# Exploring a minibinder for an AsnC/Lrp ligand-binding domain

The target is a transcription regulator AsnC/Lrp ligand-binding domain-containing protein from unclassified Candidatus Bathyarchaeota.

Target sequence: MKAFVLLNTELGQEASIIEALDGVKEINAINSLYGIYDLIIEMEAESMDKIKEIVFNKVRRLEHVKSTITLLTYGEPIINE

Starting minibinder: SPNYYENFVAVSPDGKIRAVIVRSKGKGPFLALAEKEGDKWRVNIYRFEGDEAVAVDSVPAEEVKTIEEMRKLALEYAKRYQ

Backbone model:
């Protein structure tokens, strides 16, 4: 199960967030962004519940994290309009 | 106007991740996230639901070649879900 987390930090704290998340095995990549979000975290875990647990316990609890939005996909996207 | 839309772009330094946020006063914000895989883009459309966003559609990669096309798609979905 793959997910992305968009994250805002306090100014200049991107490196501290990246360092704090070093070693979290479910995190595949952390990229800086130009725009209204500062970082995007690429995650992969066995379930979306596991992704939500990691976001709550290991990402949102970091001191300089201002906000997060978790982008959830339940398996393959289903196009129903 | 009651149907004001605002587009905003987020781009990773390597250019492989691009995001456009479209706002609608009648519905929560929508986000189009494009992830580059080779020469094509995988694009998912999300609707914000509190501190999460849930995929409501996926766009065939061959149909999105530019960020302007991604913005137009996100705007179309925002209008559809008003």
């Amino acid at each position: 199960m793959k997910a992305f987390v968009l994250l805002n930090t306090e100014l200049g704290q991107e490196a501290s967030i990246i360092e704090a998340l070093d070693g979290v095995k479910e995190i595949n990549a952390i990229n800086s962004l130009y725009g209204i979000y500062d970082l995007i975290i690429e995650m992969e875990a066995e379930s979306m519940d596991k992704i939500k647990e990691i976001v709550f316990n290991k990402v949102r609890r970091l001191e300089h994290v201002k906000s997060t939005i978790t982008l959830l996909t339940y398996g393959e996207p289903i196009i129903n309009e | 106007s009651p149907n004001y839309y605002e587009n905003f772009v987020a781009v990773s330094p390597d250019g492989k991740i691009r995001a456009v946020i479209v706002r609608s006063k009648g519905k929560g914000p929508f986000l189009a996230l494009a992830e580059k895989e080779g020469d094509k883009w995988r694009v998912n459309i999300y609707r914000f639901e509190g501190d999460e966003a849930v995929a409501v559609d996926s766009v065939p990669a061959e149909e999105v070649k530019t960020i302007e096309e991604m913005r137009k798609l996100a705007l179309e979905y925002a209008k559809r879900y008003q």

All structures and outcomes here are computed predictions, untested by experiment.

## Trial 1: P13->N/E35->D/Y46->M/R80->Q

Binder loop residue P13 rests against target S32 and Y34, E35 meets target K2 and F4, Y46 contacts target L71, and R80 grazes target E81. Do these replacements raise predicted affinity, lower it, or leave it unchanged?

Result: They lower it. No reliable binding arrangement emerges, perhaps because two contact-making rings disappear together. The starting design remains the running best.

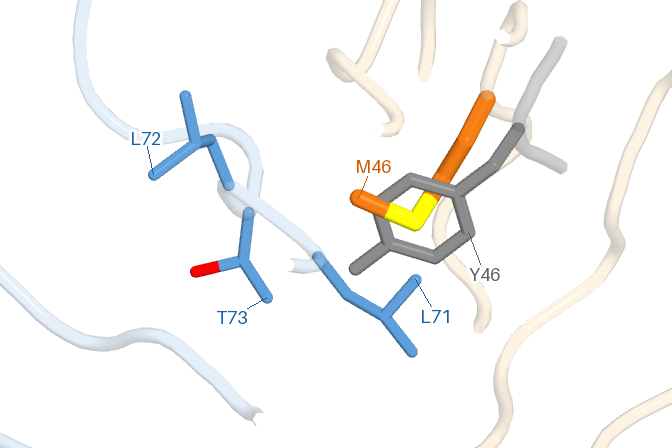
Y46->M near target L71, L72 and T73, with the old side chain gray, the new one orange and target residues blue. Throughout, dashed lines are the polar contacts of just the one model drawn; a bond that most other predictions lack is treated as absent in the text.

## Trial 2: V11->E/E35->L/A55->E

Binder V11 and A55 form backbone hydrogen bonds with target Y34 and L72, respectively. Binder E35 touches target F4 and forms a salt bridge with target K2, but sits near the like-charged target E42. How does this set rate for predicted binding?

Result: Beneficial, most likely. Both backbone bonds survive, and binder E55 adds a hydrogen bond and packing with target T73. Binder L35 loses the salt bridge but offers target F4 a nonpolar partner, probably easing repulsion too. All three replacements enter the running best.

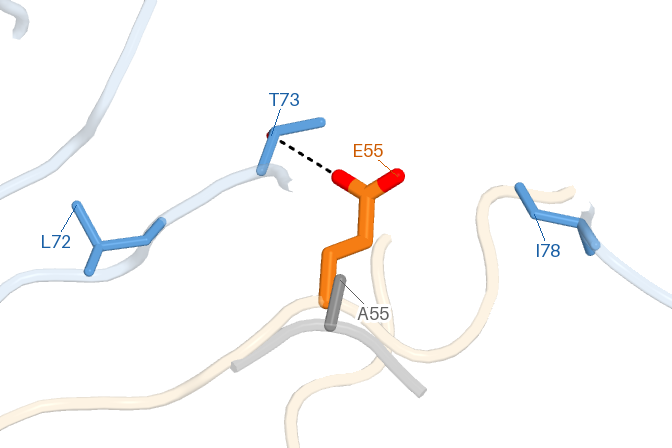
A55->E beside target L72, T73 and I78.

## Trial 3: F8->N/F48->W/V59->A

Binder F8, on strand 1, lies against target I36 and Y37, while F48, on strand 4, meets target I69. V59 has no lasting target contact. Is this a predicted improvement over the running best?

Result: No, it's a step backward. Binder W48 still reaches target I69, but N8 only brushes target I36. A small polar amide probably covers this hydrophobic patch poorly.

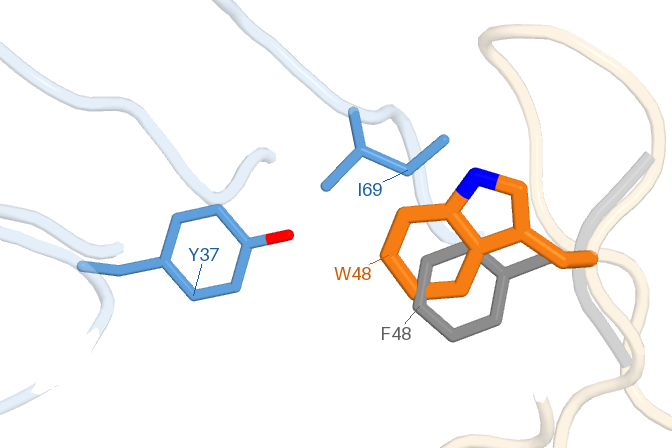
F48->W near target Y37 and I69.

## Trial 4: P2->Y/F8->K/E52->M/A53->L

Binder P2 is off the interface, and F8 covers target I36 and Y37. On binder strand 5, E52 forms a salt bridge with target K52, and A53 makes backbone bonds with target T70 and L72. Is the variant predicted to enhance affinity, reduce it, or be neutral?

Result: Strongly affinity-reducing, with no dependable docking. Putting a charge on a hydrophobic patch, removing a salt bridge and adding bulk to a paired strand could each contribute.

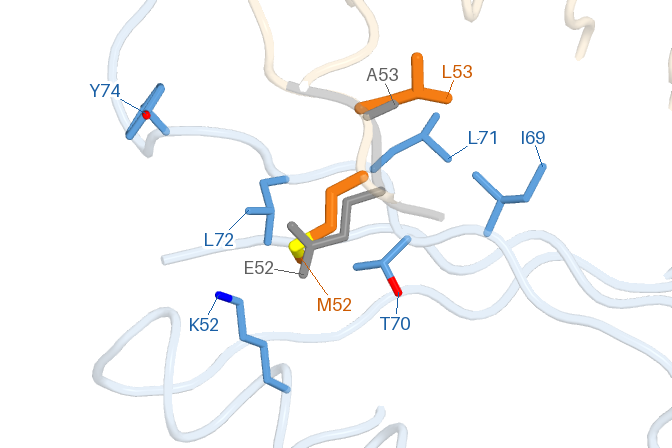
A53->L/E52->M near target K52, T70, L71 and L72.

## Trial 5: N3->L/S12->D/I21->V/L35->E

Binder N3 has no steady partner, S12 skims target S32 and L33, I21 skims target Y37, and L35 contacts target F4. What is the verdict on modelled binding?

Result: Very harmful, most likely, and the model cannot place the binder reliably. Returning an acid near target E42 may hurt, but the starting design docks with E35, so the other replacements probably matter too.

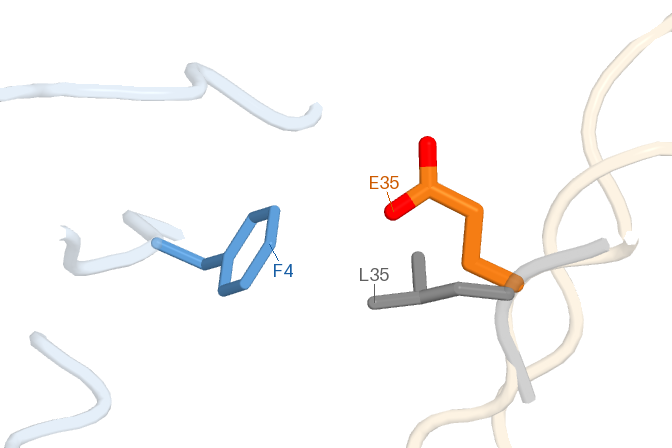
L35->E beside target F4, with the variant overlaid on the earlier pose.

## Trial 6: A10->W/I17->F/A53->Q

Binder A10 touches target L33, I17 on strand 2 meets target N31 and I40, and A53 pairs with the backbone of target T70 and L72. Is predicted binding better than for the running best?

Result: No, it's a big step backward, without a credible bound arrangement. All three side chains grow, which may hold the binder's strands away from the target.

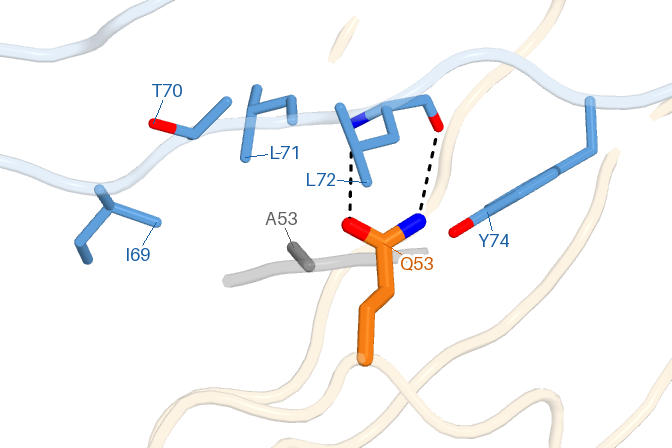
A53->Q near target T70, L71 and L72.

## Trial 7: D51->E/A53->T/V54->I/E55->V

Binder loop residue D51 forms a salt bridge with target R60. Binder A53, V54 and E55 run along target T70, L72, T73 and Y74. Does predicted affinity rise, fall or hold?

Result: It roughly holds, but the binder docks differently. Binder T53 now meets target S32 and Y34, V55 touches target Y34, and E51 and I54 lack steady partners. The tie therefore says little about these residues in the original pose. The running best stays.

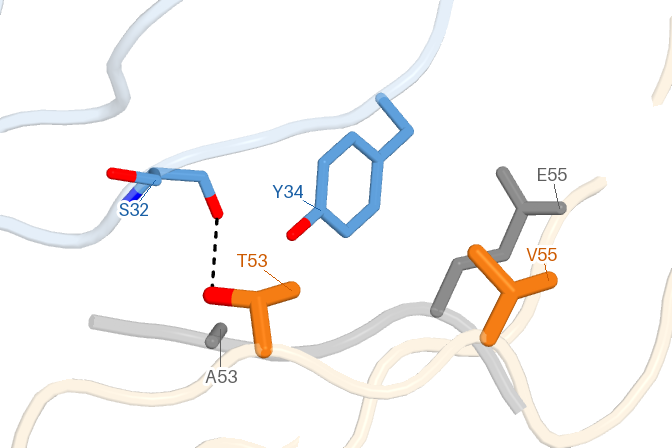
A53->T/E55->V near target S32 and Y34, with the old binder overlaid on the new pose.

## Trial 8: K16->V/D51->N/E55->L

Binder K16 makes no regular target contact, D51 pairs with target R60, and E55 hydrogen-bonds to target L72 and T73. How should these replacements be rated for predicted binding?

Result: Very harmful, most likely. Docking becomes uncertain. Asparagine lacks the charge for a salt bridge and leucine's side chain cannot hydrogen-bond, so two polar anchors may be lost at once.

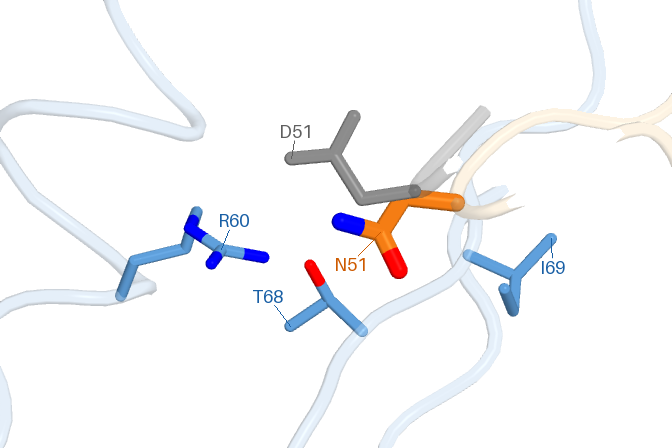
D51->N near target R60, T68 and I69.

## Trial 9: V9->T/D51->P

Binder V9 lightly touches target Y34, G35 and I36, while D51 balances the charge of target R60. Does this pair improve on the running best in the prediction?

Result: No, it falls far behind, with no trustworthy pose. Proline removes the charge and may distort the binder's loop, though V9->T could share responsibility.

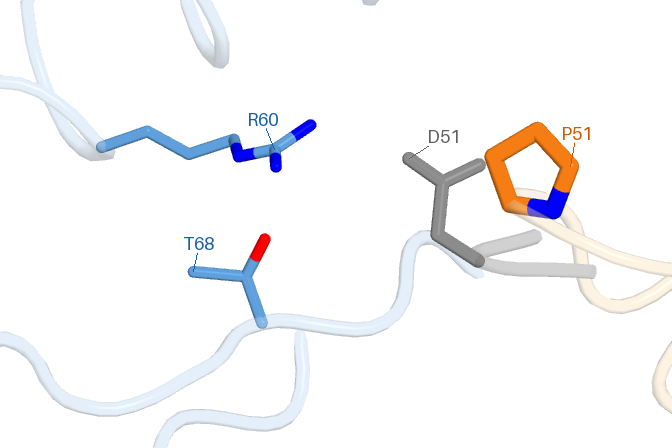
D51->P near target R60 and T68, with the variant overlaid on the earlier pose.

## Trial 10: E6->A/V9->L/E11->V

On binder strand 1, E6 has no steady partner, V9 grazes target Y34 through I36, and E11 bonds to the backbone of target Y34. Is the expected effect on affinity enhancing, reducing or neutral?

Result: Neutral. Binder L9 makes the same light contacts, while V11 keeps the backbone bond and adds packing against target Y34. That brings no clear gain, and none of the three is kept.

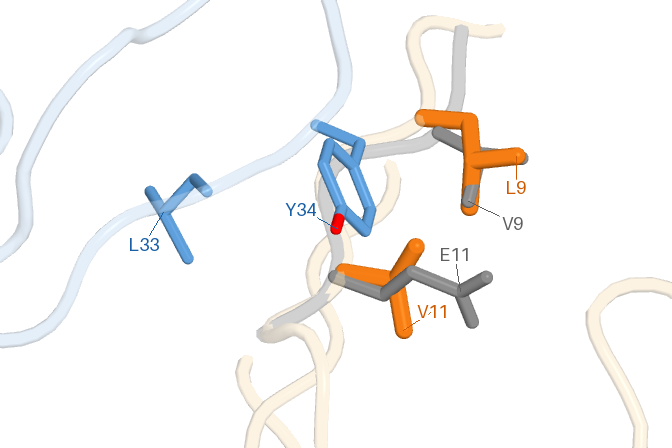
V9->L/E11->V beside target L33 and Y34.

## Trial 11: P2->E/E11->V/I17->V/E55->V

Binder P2 is outside the interface, E11 pairs with target Y34, I17 contacts target N31 and I40, and E55 engages target L72 and T73. How does this combination rate for modelled binding?

Result: Very harmful, most likely, with no settled binding mode. Since trial 10 tolerates V11, likelier causes are the shorter reach of binder V17 and the loss of E55's polar side chain.

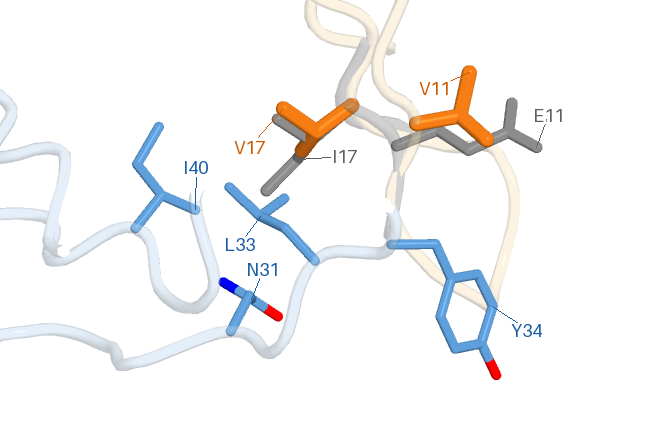
I17->V/E11->V near target N31, L33, Y34 and I40, with the variant overlaid on the earlier pose.

## Trial 12: A10->F/E11->I/L31->F/D51->Q

Binder A10 and E11 sit against target L33 and Y34, L31 brushes target L6 and L71, and D51 pairs with target R60. Is this predicted to outdo the running best?

Result: No, it's far worse and cannot be docked with confidence. As in trial 6, a ring at binder position 10 may crowd the interface, and glutamine cannot supply D51's charge.

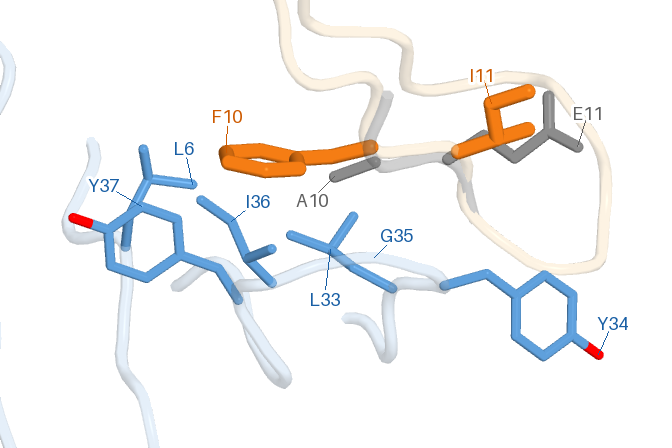
A10->F/E11->I near target L6, L33, Y34 and Y37.

## Trial 13: P29->S/L75->I/Y77->K/K79->R

Binder P29 lies in strand 3, and L75, Y77 and K79 in the helix. None steadily touches the target. Does predicted affinity go up, go down or stay level?

Result: It goes up, and all four join the running best. The new residues also lack steady target contacts, so the interface doesn't explain the gain. An effect on the binder's own fold is possible.

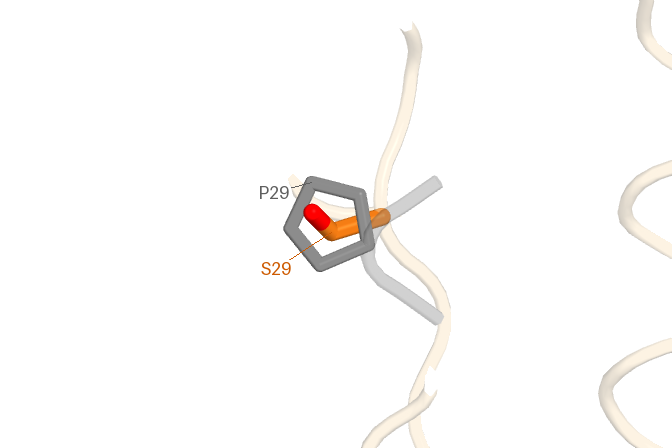
P29->S, with no target residue close enough to draw.

## Trial 14: P13->K/E37->Q/G50->K/E55->R

Binder P13 rests against target Y34, E37 has no steady partner, G50 skims target I69, and E55 bonds to target L72 and T73. What do these replacements do to predicted binding?

Result: They most likely harm it badly, despite new contacts. Binder K13 gains a backbone bond to target S32, and R55 a salt bridge with target E76. However, position 55's hydrogen bond to target T73 disappears, as does binder I21's contact with target Y37. The added positive charge may also suit the area around target R60 poorly.

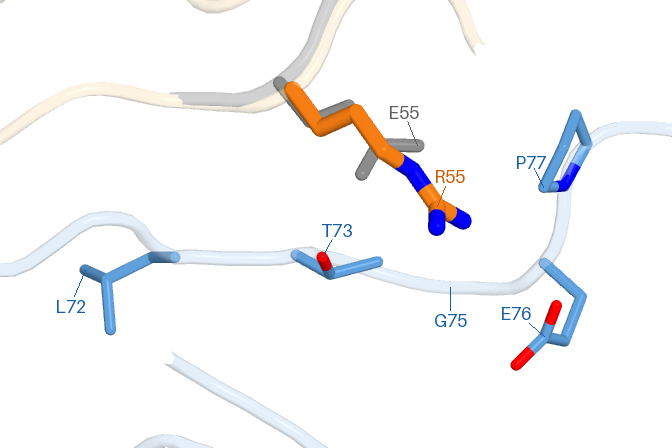
E55->R near target L72, T73 and E76.

## Trial 15: E11->V/M70->L

Binder E11 makes a backbone bond with target Y34, while M70 sits in the helix, off the interface. Is this a predicted improvement over the running best?

Result: Yes, and both replacements are kept. The backbone bond persists, and binder L31 now settles against target L71. Valine favors strands, which may help, but it also appears in the neutral trial 10, so neither replacement earns sole credit.

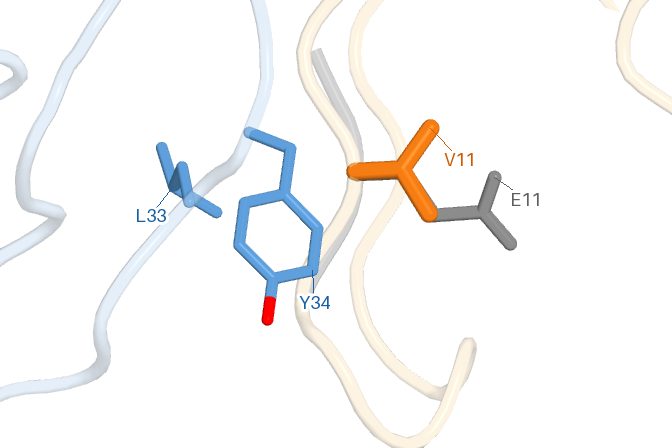
E11->V beside target L33 and Y34.

## Trial 16: F8->Y/V9->Y/L35->M/A53->M

Binder F8 contacts target I36, and V9 bonds to that residue's backbone. Binder L35 meets target F4, and A53 pairs with target T70 and L72. Is the variant predicted to be affinity-enhancing, affinity-reducing or neutral?

Result: Strongly affinity-reducing. Those contacts survive, binder M53 adds packing with target I69 and L71, and binder Y46 hydrogen-bonds to target T73. Yet binder D51 loses its salt bridge with target R60, suggesting that the bulkier side chains shift the fit.

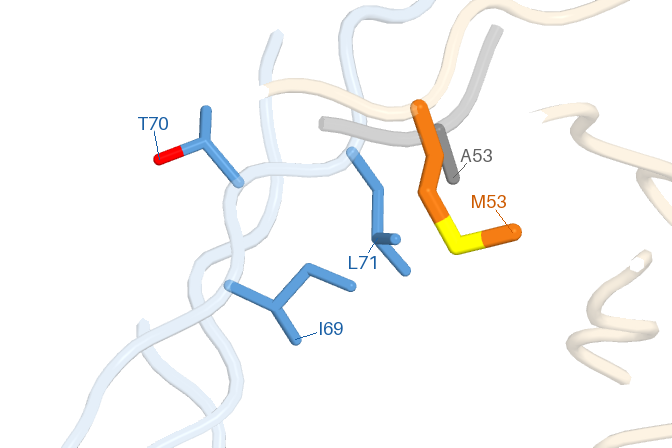
A53->M near target I69, T70 and L71.

## What this target wants

The overall best comes from trial 15. It carries P29->S/E35->L/A55->E/M70->L/L75->I/Y77->K/K79->R, with position 11 back at valine. Its modelled interface is confident, and its predicted binding is far better than the start's.

Final sequence: SPNYYENFVAVSPDGKIRAVIVRSKGKGSFLALALKEGDKWRVNIYRFEGDEAVEVDSVPAEEVKTIEELRKLAIEKARRYQ

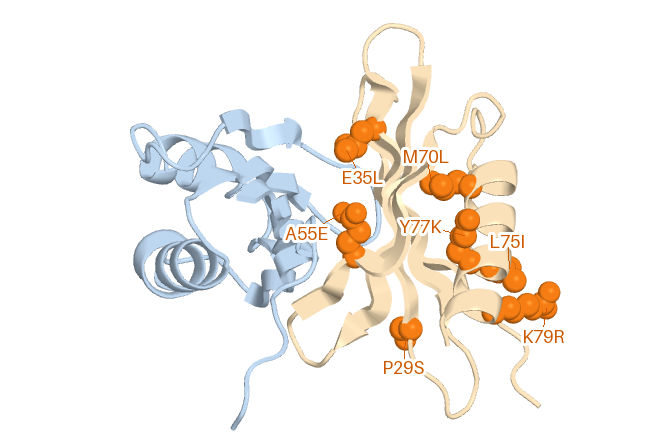
The final complex, with the target pale blue, the binder pale orange and side chains that differ from the start as orange spheres.

The predictions favor backbone pairing along two stretches: binder V9 and V11 with target I36 and Y34, and binder A53 and E55 with target T70 and L72. Small side chains appear to suit binder positions 10 and 53.

Between and around these stretches, the models favor nonpolar cover. Binder F8 meets target I36, I17 and L33 meet target I40, and L33 and L35 meet target F4. Binder L31 and Y46 share target L71, while F48 covers target I69. Acids suit binder positions 51 and 52, opposite target R60 and K52, and glutamate suits position 55, beside target T73.

The predictions argue against rings at binder position 10, long side chains at 53, small polar or charged residues at 8, and losing the charge at 51. Each was tried only alongside other replacements, so these cautions remain inferences.